The target is a chalcone isomerase-like protein from Ferrimonas: MVSSTLVALSLVLSQASPLAALQPVGETRLKVLWFEVYNARLYSHNGDYNGIQAPLALELEYLRDIDADDLVEKTREEWQRLGLYRADQSEPWLNRLSTLWPDVEKGDRLTLKLEPDHSAFYFNDQPLGRVDGGGFGLSFVAIWLHPEARYPKLRSQLIGD

The starting binder is a nanobody (VHH): QVQLVESGGGMVQPGGSLRLSCAASGFTFSNYPMSWVRRAPGKGPEWVSYINKDGSLKLYADSVKGRFTISRDNAKNTLYLQMNSLKPEDTALYYCARFELFLVPSVYWGQGTQVTVSS

This is the structural model for those sequences.
Amino acid sequence: MVSSTLVALSLVLSQASPLAALQPVGETRLKVLWFEVYNARLYSHNGDYNGIQAPLALELEYLRDIDADDLVEKTREEWQRLGLYRADQSEPWLNRLSTLWPDVEKGDRLTLKLEPDHSAFYFNDQPLGRVDGGGFGLSFVAIWLHPEARYPKLRSQLIGD
Amino acid sequence: QVQLVESGGGMVQPGGSLRLSCAASGFTFSNYPMSWVRRAPGKGPEWVSYINKDGSLKLYADSVKGRFTISRDNAKNTLYLQMNSLKPEDTALYYCARFELFLVPSVYWGQGTQVTVSS
Repeated sequence: MVSSTLVALSLVLSQASPLAALQPVGETRLKVLWFEVYNARLYSHNGDYNGIQAPLALELEYLRDIDADDLVEKTREEWQRLGLYRADQSEPWLNRLSTLWPDVEKGDRLTLKLEPDHSAFYFNDQPLGRVDGGGFGLSFVAIWLHPEARYPKLRSQLIGD
Repeated sequence: QVQLVESGGGMVQPGGSLRLSCAASGFTFSNYPMSWVRRAPGKGPEWVSYINKDGSLKLYADSVKGRFTISRDNAKNTLYLQMNSLKPEDTALYYCARFELFLVPSVYWGQGTQVTVSS
């Protein structure tokens, strides 16, 4: 009788890549003047981009150490600029985000995976946490993918144009 | 609305000194690291110096290390660049810049202040 404990442990250890069932859509490297900030990669279920909708995954592979000191304020500012901010829904999301997004070092990967009813964050393929409901993930990836996103060339490369 | 206004440029002979200032408004200045960037005639932008939000970390391009000093006064919302031992190669339009690099980076620039080093 193979121990149920051994099987359960094997399943935990093999539950790894948030991207395993997804196909690449596009990738880019964000350069801001002399700063190579991160590689970004977008994934969908079949490799096509069909707008800001689940399922999608965005992976950021950082090329430098970055402190996330102003994460909440920057996210609020971007949502306001994009017309996506509503205090009653956005402020709880910002509070949750502040507990999820770590400071990063060169080589670290942060992945946001959108599902219809939640979104999940991964750090170097390990779960960080999730935000229930479908709205957070759509608003958060809009920072990169909205037609009015701050870096149109980065958006174009991510969505496979 | 983020605004950055550089001042303190001018003409100076080689070996001279200038102090640049950058007045910041429209954001909480003390929450952001700041940089100086310069653009020489016919060249692209060149990073000069960086200072983190509390001033505890200062970085310099090799070409200016030992001659330039970045500083900030968070109570006055002002960034400074003290430039000593100036060389003709330092001739450029100098910009104050705010870089945010942790999500989708934002880059804000002033109009620049001209520094001309000639004999």

The site combines an exposed hydrophobic stretch (target Leu30 to Val37), an aromatic pocket (Tyr38, Tyr62, Trp101, Trp144) and a charged rim (Arg64, Asp70, Lys74, Arg150). The nanobody's framework lies against target Leu33 and Trp34, while its CDR3 loop, including positions 98 to 108, supplies most other contacts.

Numbering is sequential along each chain rather than by an antibody scheme, and all mutations are in the binder. Every structure and outcome here is computed, and none is measured in a laboratory. Each candidate is compared with the working design, the best so far.

## Candidate 1

What does Leu103Phe do?

Prediction: It scores below the starting design. Leu103 packs among target Leu71, Trp101, Phe140 and Trp144 and makes a backbone hydrogen bond with Tyr38. With phenylalanine, the binder cannot be placed reliably. A bulky, wholly nonpolar ring may fit this pocket poorly.

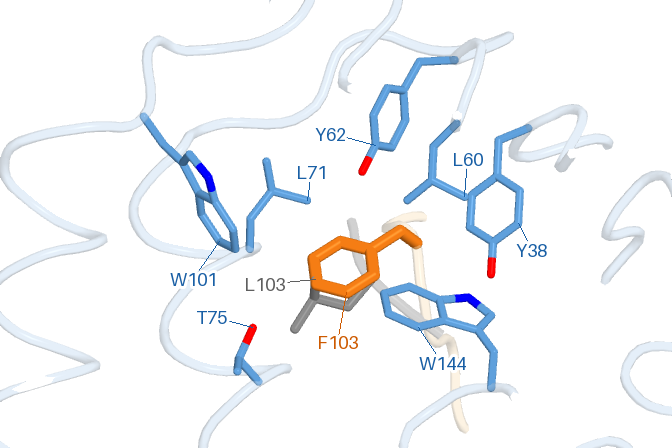
Leu103Phe, with the old side chain gray, the new one orange, and target residues including Tyr38, Tyr62 and Trp144 blue. In every panel, a dashed line is a polar contact in that particular model; the discussion ignores those that don't recur across predictions.

## Candidate 2

How does Leu103Ile/Ser106Arg/Tyr108His fare?

Prediction: It comes out behind, with an uncertain pose. Isoleucine reshapes the pocket residue, while arginine puts a positive charge where Ser106 hydrogen-bonds to target Lys74 and Arg150, inviting repulsion. Binder Tyr108 has no stable contact to lose.

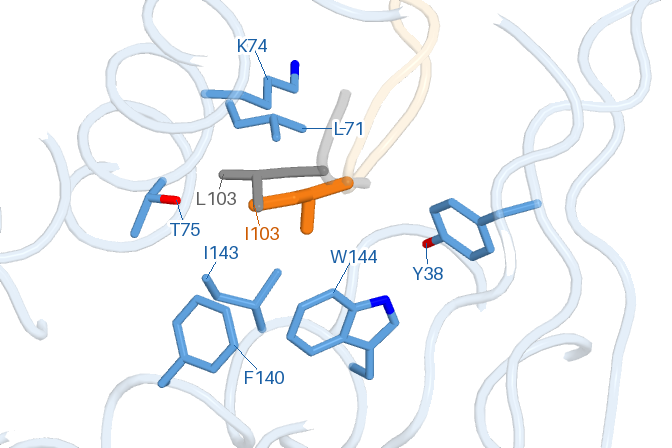
Leu103Ile among target Leu71, Phe140 and Trp144.

## Candidate 3

Where does Phe99Trp/Leu103Ile/Pro105Ile rank?

Prediction: It is inferior by the score. Binder Phe99 rests on target Leu33, Trp34 and Phe35, and binder Pro105 on target Leu30, Val32 and Val37. The replacements are all hydrophobic, yet no dependable pose emerges, suggesting that shape or loop rigidity matters too.

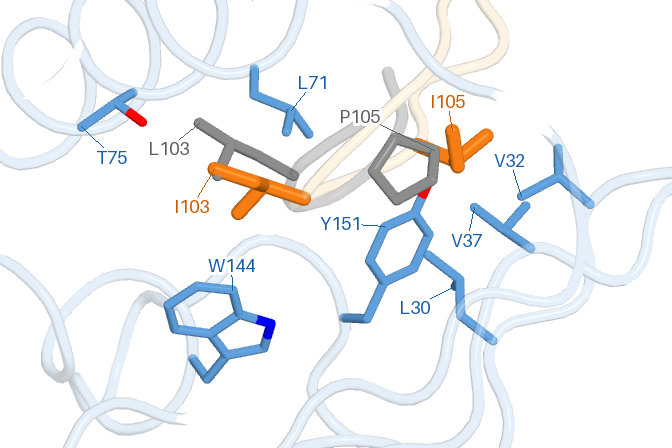
Leu103Ile/Pro105Ile near target Leu30, Val32 and Trp144.

## Candidate 4

What follows from Arg98Gln/Phe102Tyr/Leu103Thr?

Prediction: This is a predicted loss, with the new contacts unresolved. Binder Arg98 has no steady partner, whereas Phe102 lies against target Ile66 and Leu71. Tyrosine adds a hydroxyl there, and threonine at 103 may underfill the pocket.

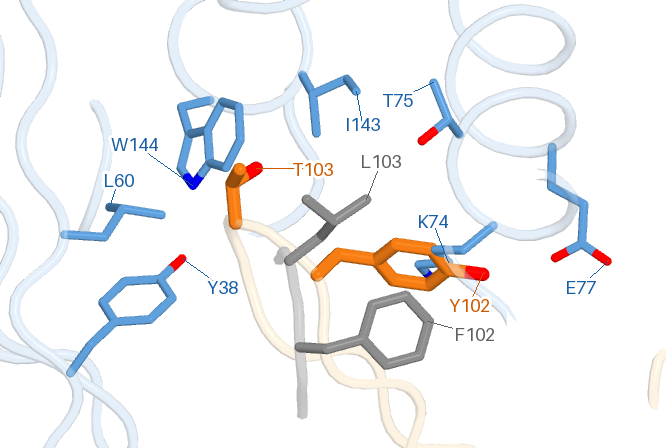
Phe102Tyr/Leu103Thr overlaid on the earlier pose, near target Tyr38, Lys74 and Trp144.

## Candidate 5

How does Leu103Phe/Pro105Val compare?

Prediction: It scores below the starting design and lacks a trustworthy pose. Phe103 is already unfavorable alone, so the effect of replacing the proline beside target Val32 and Tyr151 is unclear.

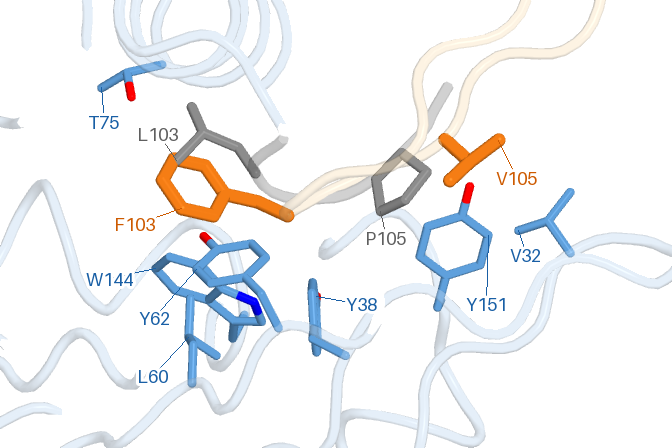
Leu103Phe/Pro105Val near target Val32, Tyr62 and Tyr151.

## Candidate 6

What happens with Phe99Leu/Val104Gln?

Prediction: It comes out ahead and becomes the working design. Val104 packs against target Ile143, Trp144 and Tyr151. Glutamine keeps the first two, reaches Glu78 and Arg150, hydrogen-bonds to the Ile143 backbone and makes a backbone hydrogen bond with Lys74.

Binder Leu99 retains only target Leu33, and binder Lys53 loses its salt bridge to target Asp69. The new polar contacts plausibly outweigh these losses, though neither mutation is tested alone.

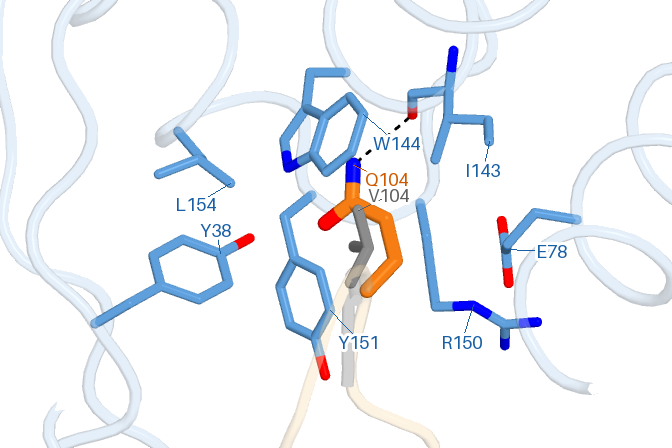
Val104Gln among target Glu78, Ile143 and Arg150.

## Candidate 7

What is the effect of Phe102Pro/Leu103Asn?

Prediction: It falls far behind the working design, with no reliable placement. Proline constrains the backbone where Phe102 meets target Ile66, Asp70, Leu71 and Lys74. Asparagine may be too small and polar to replace leucine against target Ile143 and Trp144.

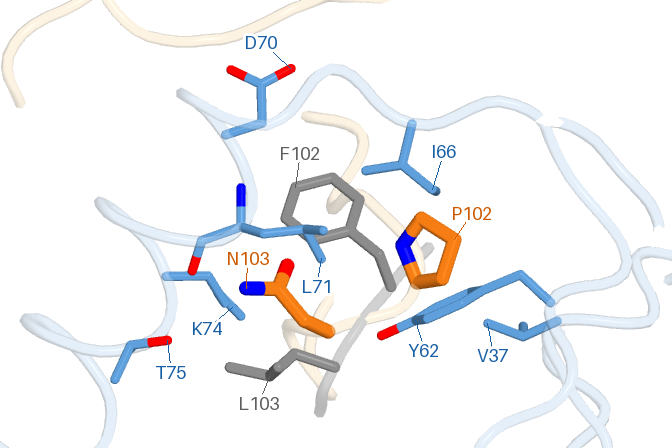
Phe102Pro/Leu103Asn overlaid on the earlier pose, near target Tyr62, Ile66 and Lys74.

## Candidate 8

And Phe102Pro alone?

Prediction: It too scores far below, so proline suffices for a large predicted loss. The pose is uncertain, but proline's restricted geometry and missing backbone NH may distort the loop next to the pocket.

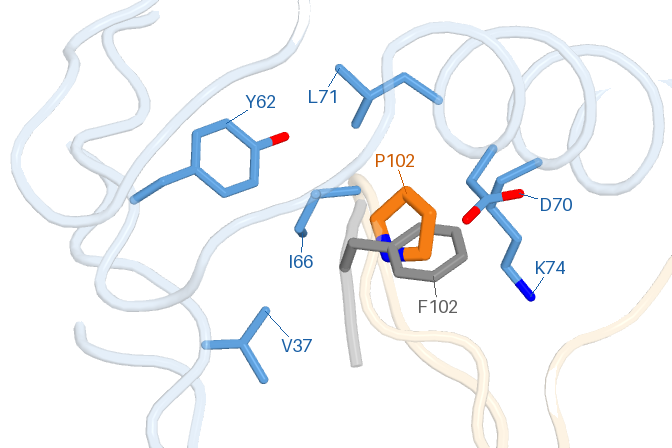
Phe102Pro beside target Ile66, Asp70 and Leu71.

## Candidate 9

How does Gln104Val/Pro105Phe/Ser106Thr fare?

Prediction: It is predicted to be severely damaging, and its contacts cannot be assigned. Valine cannot supply glutamine's side-chain hydrogen bond to target Ile143, and phenylalanine may crowd target Leu30 and Val32. Threonine keeps a hydroxyl but adds bulk near target Lys74.

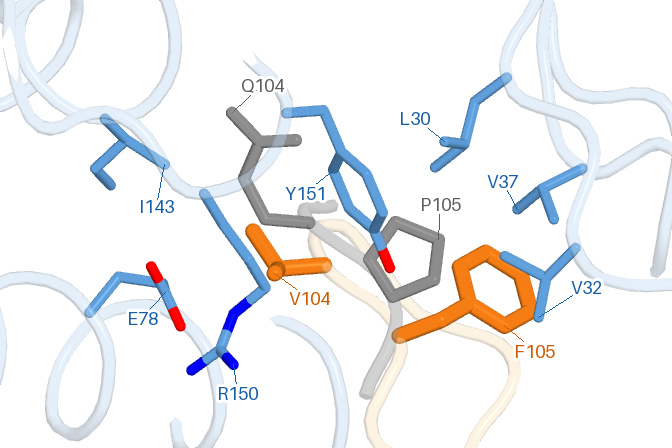
Gln104Val/Pro105Phe near target Leu30, Val32 and Ile143.

## Candidate 10

What does Leu101Glu/Ser106Glu do?

Prediction: The result is a large predicted loss without a settled pose. Leu101 touches target Val32, Phe35 and Arg64, and Ser106 hydrogen-bonds to target Lys74. Glutamates might pair with those basic residues, but charge against the hydrophobic stretch could cost more.

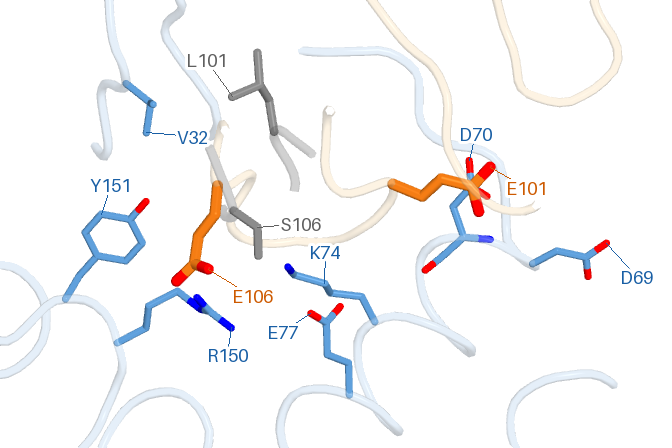
Leu101Glu/Ser106Glu overlaid on the earlier pose, near target Val32, Lys74 and Arg150.

## Candidate 11

Where does Tyr32His/Pro33Glu/Leu57Gln rank?

Prediction: It scores above the working design and replaces it. In CDR1, His32 loses tyrosine's glancing contact with target Glu77, while Glu33 just reaches target Arg64, which proline does not. Position 57 in CDR2 has no lasting contact either way.

Elsewhere, binder Lys53 gains a salt bridge to target Asp67, and binder Leu103 a backbone hydrogen bond to target Tyr62. Better charge matching may contribute, but the mutated residues' own contacts explain little.

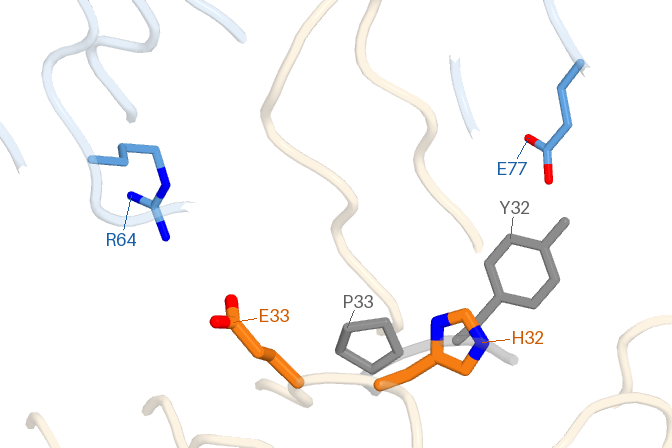
Tyr32His/Pro33Glu with target Arg64 and Glu77.

## Candidate 12

What follows from Leu101Trp/Phe102Tyr/Ser106Tyr?

Prediction: It is far inferior by the score, with no convincing pose. All three side chains grow, at positions already touching target Phe35, Ile66 and Lys74 respectively, so crowding is a plausible cause.

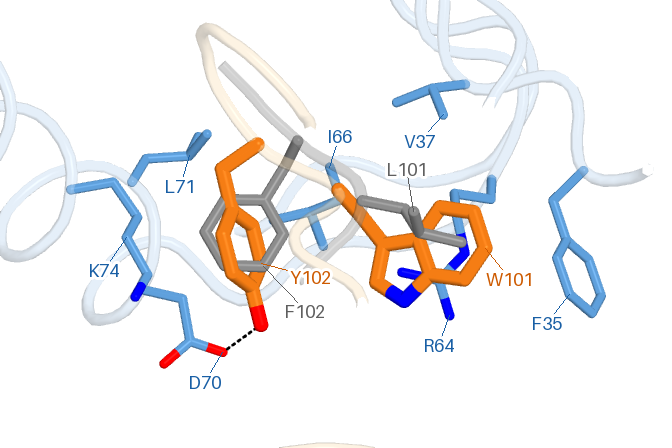
Leu101Trp/Phe102Tyr near target Phe35, Arg64 and Ile66.

## Candidate 13

How does Tyr50Asp/Phe102Trp/Leu103Arg compare?

Prediction: It comes out far behind, its placement uncertain. Binder Tyr50 in CDR2 has no steady contact here, and tryptophan enlarges position 102. Arginine brings a long, charged chain where Leu103 packs against target Lys74 and Trp144, probably a poor match.

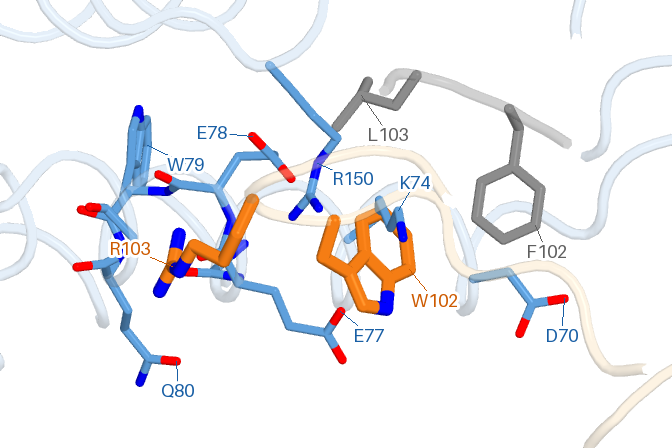
Phe102Trp/Leu103Arg overlaid on the earlier pose, near target Asp70, Lys74 and Glu78.

## Candidate 14

What happens with Pro105Leu/Ser106Trp?

Prediction: It scores far below the working design and yields no reliable interface. Losing proline may loosen the turn against target Val32 and Tyr151, while tryptophan replaces a small hydrogen-bonding partner of target Lys74 with a bulky ring.

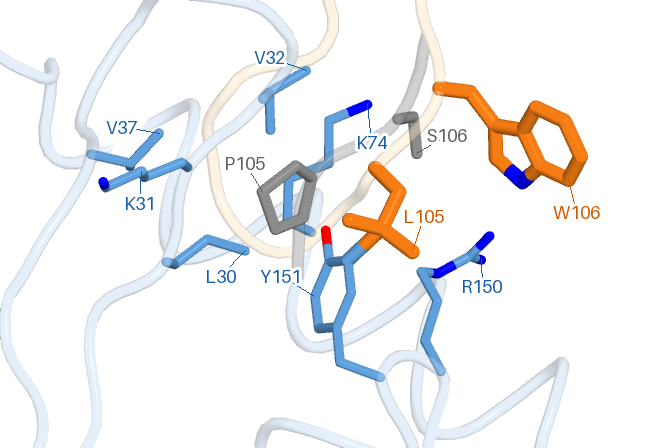
Pro105Leu/Ser106Trp near target Val32, Lys74 and Tyr151.

## Candidate 15

What does Phe102Thr do?

Prediction: It is predicted to be advantageous and is carried forward. Threonine keeps contact with target Ile66 and Lys74 but gives up Asp70 and Leu71. Binder Glu33 now forms a salt bridge with target Arg64, and binder Tyr50 meets target Phe35, although backbone hydrogen bonds to target Tyr62 and Lys74 disappear.

A smaller residue may let the binder settle differently. Since the ring is dispensable, proline's penalty here more likely reflects backbone geometry.

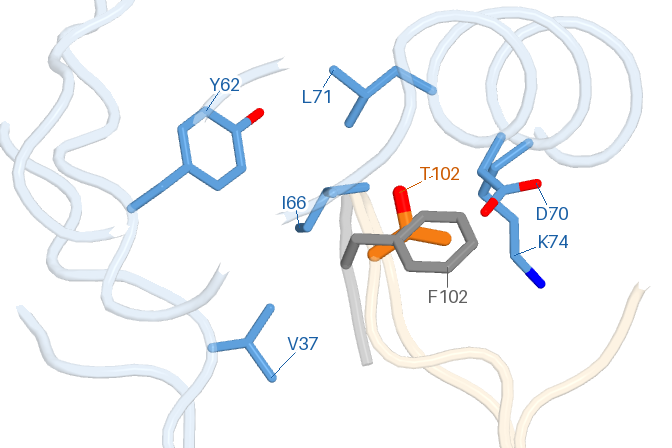
Phe102Thr beside target Ile66, Asp70 and Lys74.

## Candidate 16

How does His32Tyr/Glu100Tyr/Leu103His fare?

Prediction: It is a predicted gain and becomes the working design. His103 keeps leucine's contacts with target Tyr38 and Trp144, trades Lys74, Thr75 and Ile143 for Leu60, Tyr62, Leu71 and Trp101, and hydrogen-bonds to Tyr62. Its compact, polar ring may suit the pocket in a way phenylalanine cannot.

Binder Tyr100 packs against target Asp70 and Lys74, giving up glutamate's salt bridge to Lys74 but removing a like charge near Glu77. The restored binder Tyr32 makes no stable contact, and Ser106 loses its bond to target Lys74. The three mutations' contributions cannot be separated.

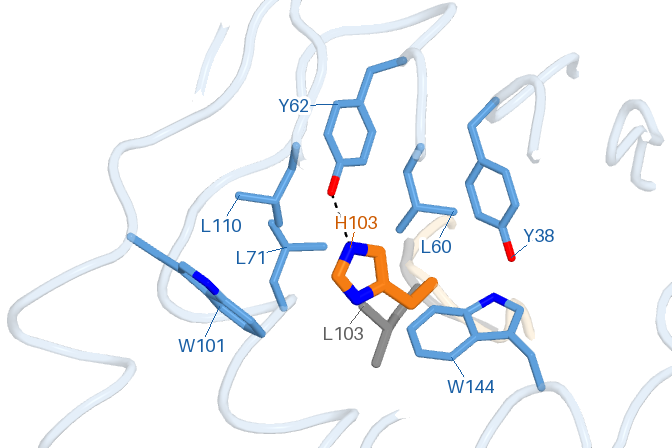
Leu103His among target Tyr38, Leu60, Tyr62 and Trp101.

## What the predictions favor

The best design overall, Pro33Glu/Leu57Gln/Phe99Leu/Glu100Tyr/Phe102Thr/Leu103His/Val104Gln, scores far above the start and has a confidently predicted interface: QVQLVESGGGMVQPGGSLRLSCAASGFTFSNYEMSWVRRAPGKGPEWVSYINKDGSQKLYADSVKGRFTISRDNAKNTLYLQMNSLKPEDTALYYCARLYLTHQPSVYWGQGTQVTVSS

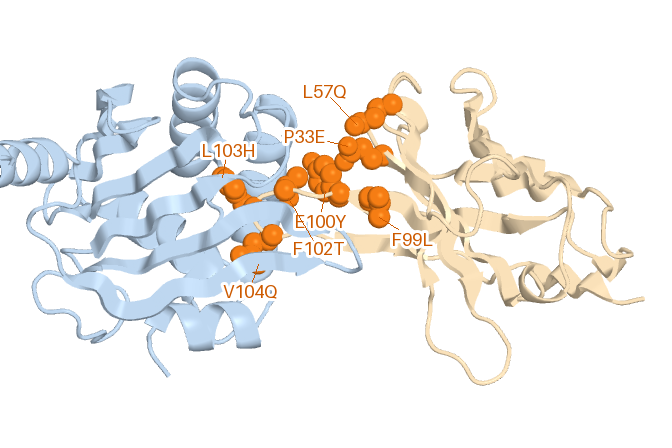
The final complex, with the target pale blue, the binder pale orange and side chains that differ from the start as orange spheres.

CDR3 carries the modelled interface. The predictions favor a compact, hydrogen-bonding ring at 103 for the target's aromatic pocket, and a long, neutral polar side chain at 104 to reach the backbone of target Ile143. Leucines at 99 and 101 and proline at 105 cover the hydrophobic stretch, where framework Val37, Pro45, Trp47 and Trp109 also surround target Leu33 and Trp34.

At the rim, they favor tyrosine at 100 and a small threonine at 102, with binder Glu33 facing target Arg64 and binder Lys53 facing target Asp67 and Asp70. Of the retained mutations, only Phe102Thr is tested alone.

The predictions disfavor proline at 102 and phenylalanine at 103. Less certainly, because these changes come in combinations, they argue against replacing Pro105, adding charge or bulk at 101 or 106, enlarging the ring at 102, and using isoleucine, threonine, asparagine or arginine at 103.